The site on Centromere protein X from Otophysi poses a problem of mixed chemistry. Its helices present hydrophobic side chains among acidic and basic ones, and the chain ends in an aspartate and a phenylalanine. A binder has to cover the nonpolar surface without burying charges unpaired.

Target sequence: MAGQEREVVFKKETVSKLLMMFFKDDKSKVSNDTVILMAEMLRIFVIEATRRAIKQAENEDCVGVDLEHVEKILPQLLLDF

Starting antibody Fv: VH: QVQLVQSGAEVKKPGSSVKVSCKASGGSLSNFAVSWVRQAPGQGLEWMGWIHLGAGKTNYAQKFQGRVIITADESSNTAYMELNSLKSEDTAVYYCAKRLTILELFLESLTGRKFGIWGQGTMVTVSS VL: DIVLTQTPLSLPVSLGDQASISCRSSQSLEGLSVYTLLHWYLQKPGQSPKLLIYKVSDRASGVPDRFSGSGSGTDFTLKISRVEAEDLGVYFCSQDVPGEPPTFGAGTKLELK

Predicted structure:
Amino acid sequence: MAGQEREVVFKKETVSKLLMMFFKDDKSKVSNDTVILMAEMLRIFVIEATRRAIKQAENEDCVGVDLEHVEKILPQLLLDF
Amino acid sequence: QVQLVQSGAEVKKPGSSVKVSCKASGGSLSNFAVSWVRQAPGQGLEWMGWIHLGAGKTNYAQKFQGRVIITADESSNTAYMELNSLKSEDTAVYYCAKRLTILELFLESLTGRKFGIWGQGTMVTVSS
Amino acid sequence: DIVLTQTPLSLPVSLGDQASISCRSSQSLEGLSVYTLLHWYLQKPGQSPKLLIYKVSDRASGVPDRFSGSGSGTDFTLKISRVEAEDLGVYFCSQDVPGEPPTFGAGTKLELK
């Protein structure tokens, strides 16, 4: 894959809006660096969950990844993350 | 940042037990897992188990299952490793170490902050 | 358990030499996490192990750039471009693959000729 435009990322605007939902004061701000950090943390979490769920499905001889596979890996994922 | 300070050296007889402490500062034991790793003289590193106090979870290496008890106390911010039925081959330096998480590996790459912390080690000598 | 095999176990060098240490895992460490969880530690005499390289190739804070890590799959390498006296000690690779007990290589003692 060439260039950053082909990478899958969470939109900074979406992450920013989600973070701002919990402020009761319109004067409260979230820095751009905080938004970037949070977006990247979300991306690495999804990748980690997906890779563990794929491995779980393979161990069970399943063709695809279902909700059950994600449910099985979540407890350990939450400790490792 | 986080620091881990262990209890002092101990000399024990075969058949007895030892309990090594690991006091954390600069962070709460409720927020991270602590591993116990030992090193016999002139030997490599051997993982014994870990505890995550906040999650209420422990995990033991198969070799030590039934002989090791790993606990932690939130009020003193201290983890403990107790090894029972000691034998001469249990003579080793015992380390506690903070387990690195995926997020911490990302944050260390981004910021340069250190998250991988080991205690200074506790020598346990088992001899008659 | 994932076995890590280090070679050599003893590496005599002169100061200024390049040093190369191999770590081979019994199974691939790829694709199991967002990162390849293969790390290197240095243990100096009388000290606890200290993190040197994490995620195959990332230097821990304060580690000089003469240290480099590389590798993929089952084969990993730590290199020191110009050995200095403070680099002497025992080097361990380790893995922290999700769902597996953590394991360590047997160590490589870097020592003067």

All structures and binding outcomes here are computed predictions, not measurements. Binder residues are marked HC (heavy chain) or LC (light chain), and unmarked residues belong to the target. Numbering is sequential along each chain.

The first variant combines HC p.Leu103Val and p.Phe106Leu in CDR-H3 with LC p.Tyr35Val in CDR-L1 and p.Pro98Arg in CDR-L3. Together they sharply decrease predicted affinity. Originally, HC Leu103 rests against Met41 and Phe81, HC Phe106 covers Leu37, Glu40, Met41 and Ile44, LC Tyr35 grazes Ile44, and LC Pro98 lies against Arg52. The variant has no reliable pose. Smaller side chains may underfill the hydrophobic patch, and the new arginine may repel Arg52.

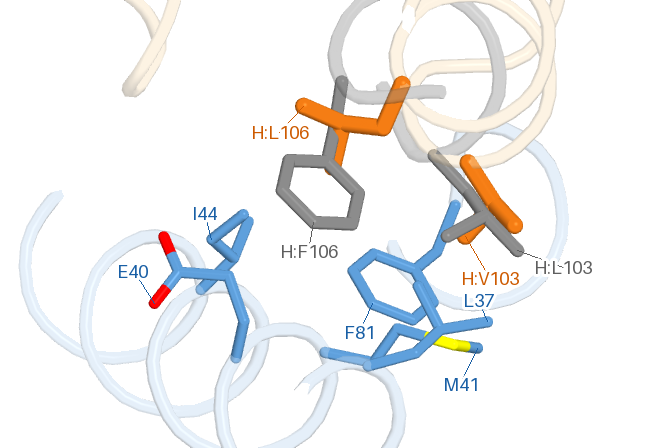
HC p.Phe106Leu and p.Leu103Val with Leu37, Glu40, Met41, Ile44 and Phe81, showing old side chains in gray, new ones in orange and target residues in blue. Here and below, any dashes link polar atoms that lie close in one sampled model; the description keeps to bonds found in a majority of the models.

Our model estimates that HC p.Trp50Asp in CDR-H2, with LC p.Ser33Asp in CDR-L1, greatly diminishes binding. HC Trp50 skims Gln76 and Leu79, while LC Ser33 hydrogen-bonds to Glu48. No dependable pose emerges, but an aspartate facing Glu48 would plausibly turn a hydrogen bond into repulsion.

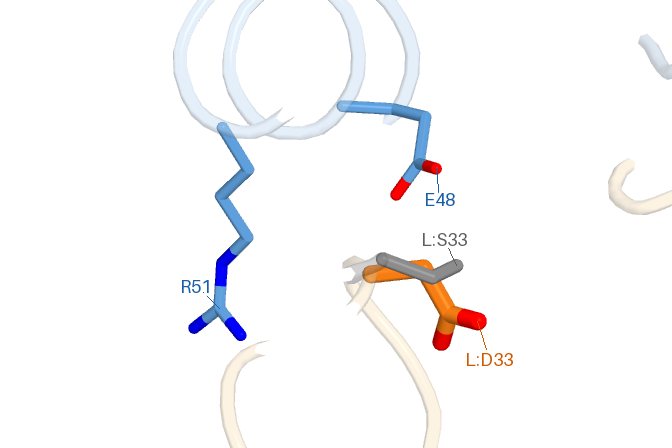
LC p.Ser33Asp with target Glu48 and Arg51.

With HC p.Leu103Glu and LC p.Pro98Met, predicted binding is down against the starting design. The model cannot place this variant with confidence, so the methionine's fit against Arg52 is unknown. A carboxylate seems a poor replacement for a leucine lying against nonpolar Met41 and Phe81.

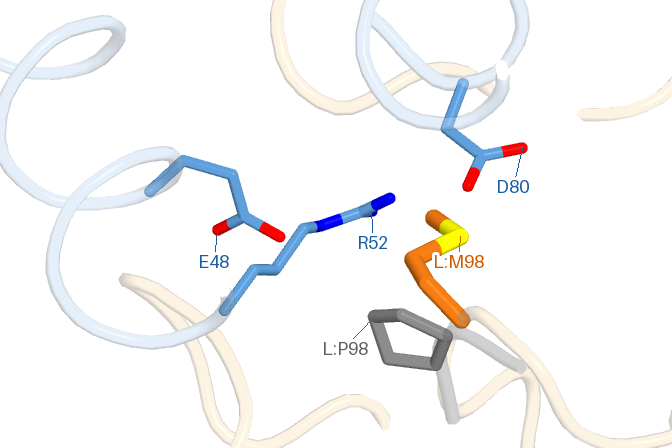
LC p.Pro98Met with target Glu48, Arg52 and Asp80.

LC p.Gly31Asp in CDR-L1 and p.Pro98Tyr together increase predicted affinity. Where the glycine only brushes Arg51, the aspartate packs against it and forms a salt bridge. The tyrosine keeps the proline's contact with Arg52, reaches Gln76 and adds a backbone hydrogen bond with Lys55. Charge pairing and wider coverage could both help. This becomes the best design so far.

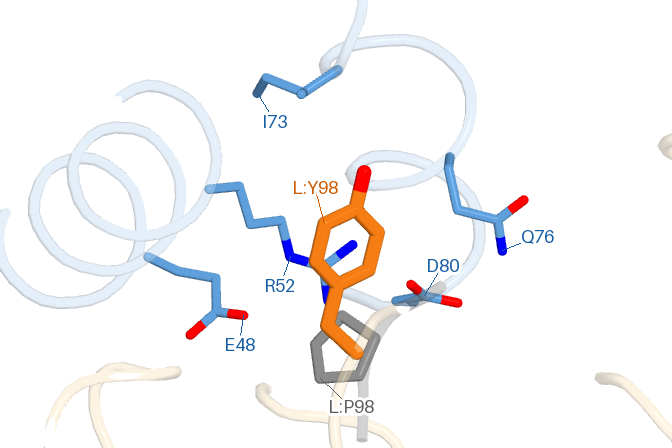
LC p.Pro98Tyr with target Glu48, Arg52, Ile73, Gln76 and Asp80.

The model estimates that HC p.Leu29Phe in CDR-H1, with p.Arg99Lys in CDR-H3, leaves binding about the same. HC position 29 makes no lasting target contact with either side chain. The salt bridge from HC Arg99 to Asp80 fades to a marginal contact with lysine, while HC Trp50 settles against Gln76, perhaps compensating. Neither change is kept.

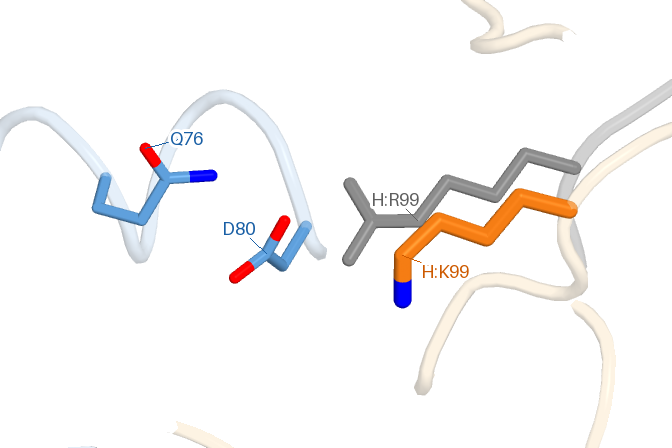
HC p.Arg99Lys with target Gln76 and Asp80.

For LC p.Tyr35Phe and p.Leu37Tyr, both in CDR-L1, predicted binding is essentially flat. The phenylalanine sits more firmly on Ile44 than the tyrosine does, and LC position 37 stays clear of the target. Elsewhere, HC Ile102 gains packing on Asp80, but HC Phe106 loses Met41 and LC Tyr98 loses Gln76. These shifts may cancel, and the pair is dropped.

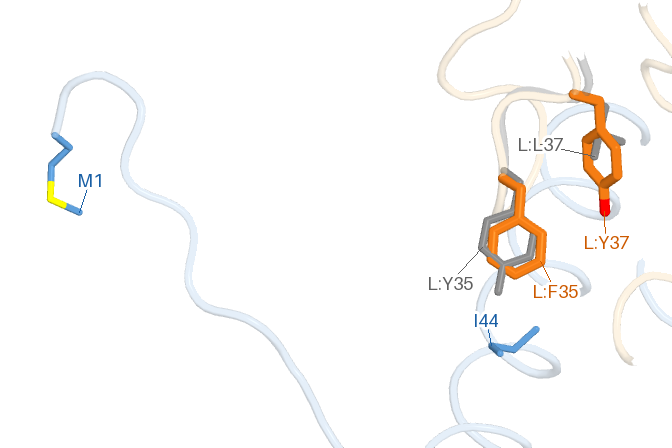
LC p.Tyr35Phe and p.Leu37Tyr with target Met1 and Ile44.

Combining HC p.Ser30Asn in CDR-H1, HC p.Leu110Arg and p.Gly116Asp in CDR-H3, and LC p.Glu30Ser in CDR-L1 increases predicted affinity. HC Leu110 only grazes Leu37, whereas the longer, positive arginine forms a salt bridge with Glu40. The other positions have no persistent target contact before or after. The bridge is the visible difference, though indirect effects of the other changes could matter as much. All four pass into the best design so far.

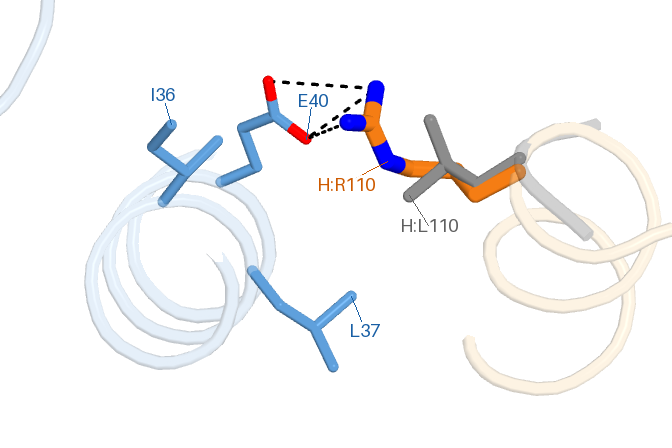
HC p.Leu110Arg with target Ile36, Leu37 and Glu40.

The model estimates that HC p.Lys57Tyr in CDR-H2, HC p.Phe106Lys, and LC p.Asp31Glu and p.Tyr98His greatly diminish binding. Beforehand, HC Lys57 hydrogen-bonds to Gln76 and lies against Leu79, LC Asp31 pairs with Arg51, and LC Tyr98 engages Arg52 and Lys55. Afterward there is no trustworthy pose. Replacing the HC Phe106 ring with a charge over Leu37, Met41 and Ile44 is a likely cost, but it cannot be separated from the rest.

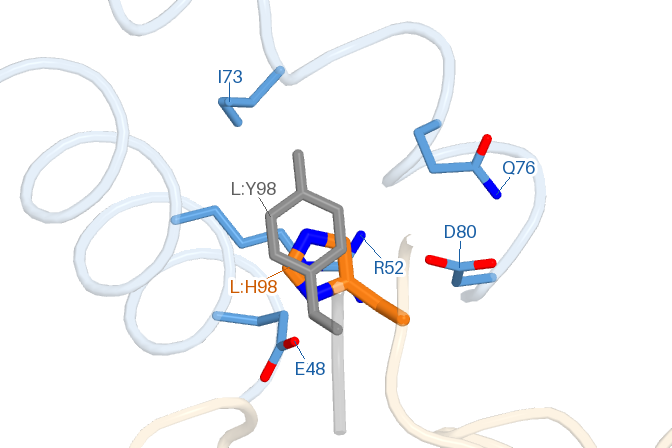
LC p.Tyr98His with target Glu48, Arg52, Ile73, Gln76 and Asp80.

With HC p.Arg99Lys and LC p.Asp31Gly, predicted binding is about level with the best design so far. This time the lysine preserves the salt bridge to Asp80. The glycine gives up the bridge to Arg51 but hydrogen-bonds to it through the backbone. LC Asp31 therefore looks dispensable here, which hints that LC Tyr98 supplied more of their earlier joint gain. The variant is not adopted.

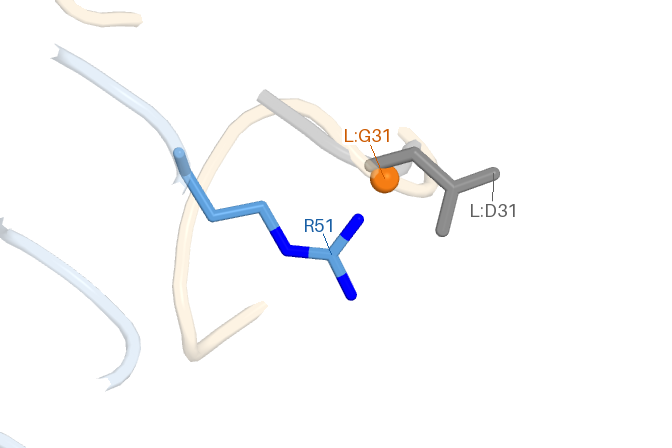
LC p.Asp31Gly with target Arg51.

HC p.Thr111Leu and p.Arg113Glu, both in CDR-H3, increase predicted affinity. Neither position holds a steady target contact before or after, and HC Arg110 even loses its salt bridge to Glu40. The contacts do not explain the gain, although an effect on loop shape is possible. Both changes join the best design so far.

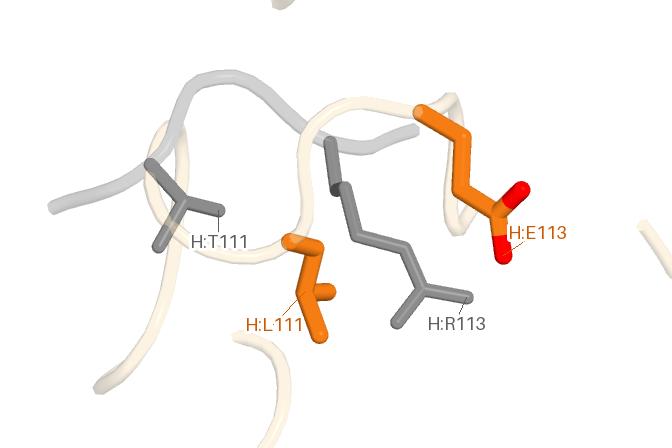
HC p.Thr111Leu and p.Arg113Glu, with the old binder laid onto the new pose and no target residue close enough to draw.

The model estimates that HC p.Arg99Leu with LC p.Tyr98Leu greatly diminishes binding. HC Leu99 cannot pair with Asp80 and loses touch with the target. LC Tyr98 by now spans Arg52, Ile73 and Gln76; its replacement gives up Ile73 and the Lys55 hydrogen bond and lies against Asp80. HC Ile102 shifts its backbone hydrogen bond from Asp80 to Phe81, HC Leu103 leaves Met41, and LC Asp31 no longer packs on Arg51, though LC Glu100 gains a salt bridge to Lys55. Since lysine is tolerated at HC position 99, losing the positive charge may be part of the cost.

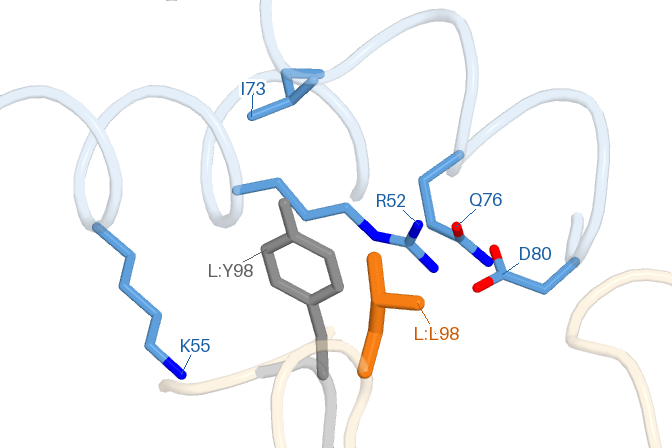
LC p.Tyr98Leu with target Arg52, Lys55, Ile73, Gln76 and Asp80.

With HC p.Ile102Pro in CDR-H3 and LC p.Tyr35Thr, predicted binding is far down. HC Ile102 packs against Phe81 and shares a main-chain hydrogen bond with Asp80, while LC Tyr35 only brushes Ile44. The model finds no convincing pose. Proline lacks an amide hydrogen and restricts the backbone, so it may disrupt the pairing with the target's tail.

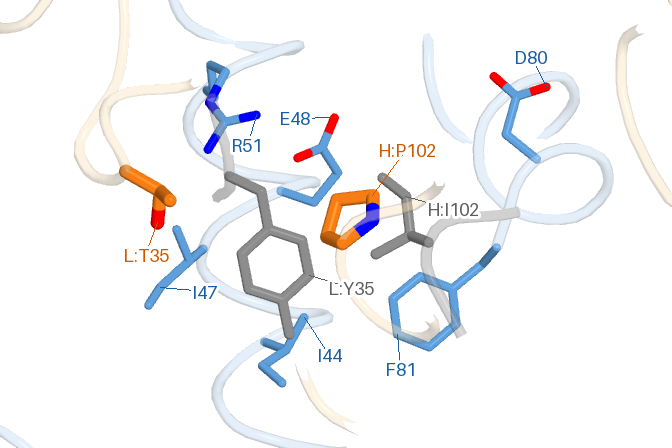
HC p.Ile102Pro and LC p.Tyr35Thr with target Ile44, Ile47, Glu48, Arg51, Asp80 and Phe81.

HC p.Thr101Ala in CDR-H3, with LC p.Tyr98Trp, decreases predicted affinity. The threonine packs against Asp80 and Phe81 and hydrogen-bonds to the Phe81 backbone; alanine, smaller and without a hydroxyl, hardly reaches either. The tryptophan covers Arg52, Lys55 and Ile73 but loses Gln76 and the backbone hydrogen bond with Lys55. Either loss of polar anchoring could contribute.

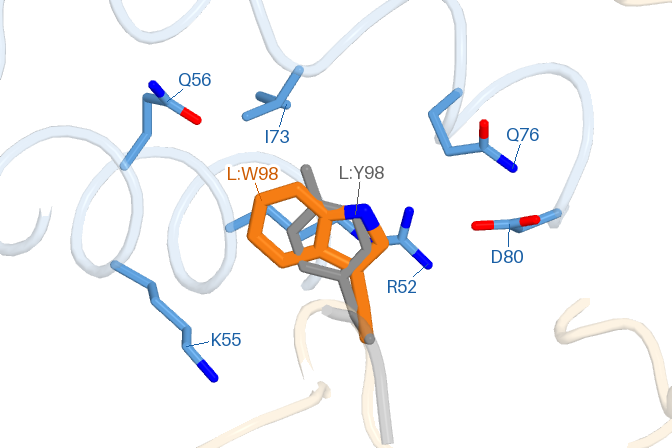
LC p.Tyr98Trp with target Arg52, Lys55, Gln56, Ile73, Gln76 and Asp80.

The model estimates that HC p.Leu103Tyr and p.Phe106Tyr greatly diminish binding. HC Tyr103 retains the leucine's packing on Met41 and Phe81 and its main-chain hydrogen bond to Phe81. HC Tyr106 keeps Leu37, Glu40 and Ile44 but loses Met41. An earlier variant loses that contact without penalty, so the contacts explain little. Added bulk and hydroxyl groups may suit this nonpolar patch poorly.

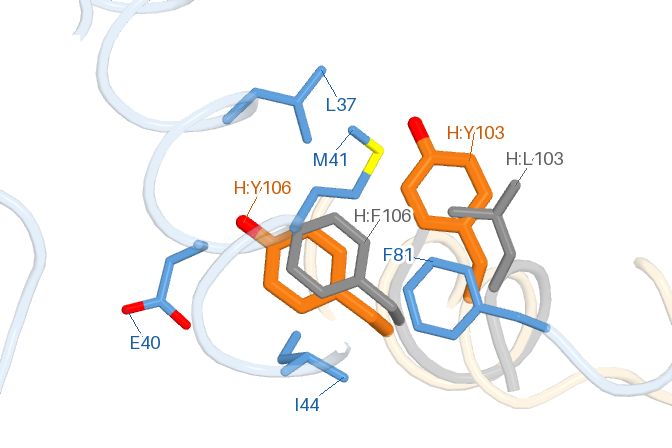
HC p.Phe106Tyr and p.Leu103Tyr with target Leu37, Glu40, Met41, Ile44 and Phe81.

With HC p.His52Phe in CDR-H2, HC p.Thr101Tyr, and LC p.Ser33Tyr and p.Tyr98Glu, predicted binding is far down. HC Phe52 rests on Leu79 as the histidine does. HC Tyr101 keeps the packing on Asp80 and Phe81 but loses the hydrogen bond. LC Tyr33 trades its Glu48 hydrogen bond for packing on Glu48 and Arg52 and hydrogen bonds with Arg51 and Lys55. LC Glu98 keeps Arg52 but loses Lys55, Ile73 and Gln76, and brings a negative charge close to Asp80. LC Asp31 also loses Arg51, and HC Ala55 leaves Leu79. Repulsion and lost polar contacts plausibly outweigh new packing, including that of HC Leu107 on Leu37.

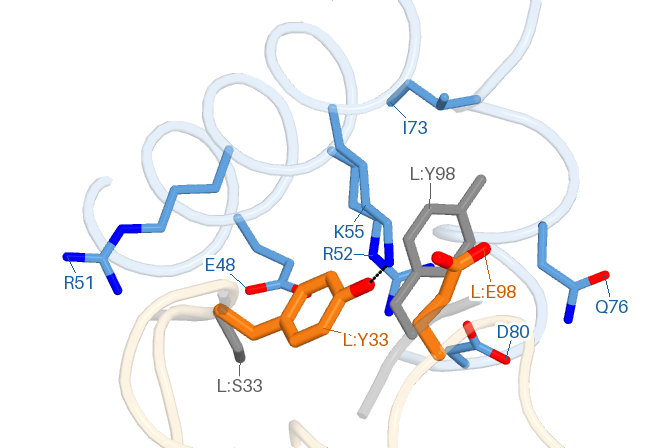
LC p.Tyr98Glu and p.Ser33Tyr with target Glu48, Arg51, Arg52, Lys55, Ile73, Gln76 and Asp80.

The best design overall carries HC p.Ser30Asn, p.Leu110Arg, p.Thr111Leu, p.Arg113Glu and p.Gly116Asp, with LC p.Glu30Ser, p.Gly31Asp and p.Pro98Tyr. It is predicted to bind far better than the start, with a confidently modelled interface.

Final sequence: VH: QVQLVQSGAEVKKPGSSVKVSCKASGGSLNNFAVSWVRQAPGQGLEWMGWIHLGAGKTNYAQKFQGRVIITADESSNTAYMELNSLKSEDTAVYYCAKRLTILELFLESRLGEKFDIWGQGTMVTVSS VL: DIVLTQTPLSLPVSLGDQASISCRSSQSLSDLSVYTLLHWYLQKPGQSPKLLIYKVSDRASGVPDRFSGSGSGTDFTLKISRVEAEDLGVYFCSQDVYGEPPTFGAGTKLELK

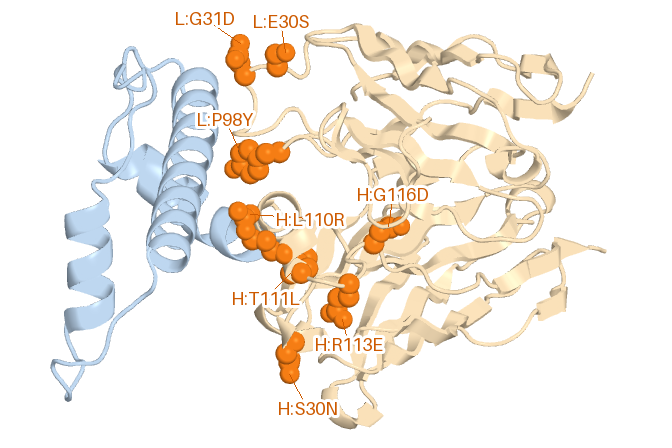
The final complex, with the target pale blue, the binder pale orange and side chains that differ from the start as orange spheres.

The predictions favor a binder whose CDR-H3 grips the target's tail and the neighboring hydrophobic patch, though no variant tests a change alone. Asp80 and Phe81 appear to want a positive side chain at HC 99, a small hydroxyl-bearing one at HC 101, and backbone hydrogen bonds from HC Ile102 and HC Leu103. Leu37, Met41 and Ile44 suit nonpolar cover from HC Leu103 and HC Phe106.

On the light chain, the predictions favor tyrosine at LC 98 across Arg52, Lys55, Ile73 and Gln76, serine at LC 33 facing Glu48, and the untested LC Val34 against Ile44 and Ile47. Salt bridges to Arg51 and Glu40 look optional, and CDR-H3 positions away from the target merit exploring. The predictions argue against acids facing Glu48 or Asp80, proline at HC 102, and smaller, charged or hydroxylated replacements at HC 103 and HC 106.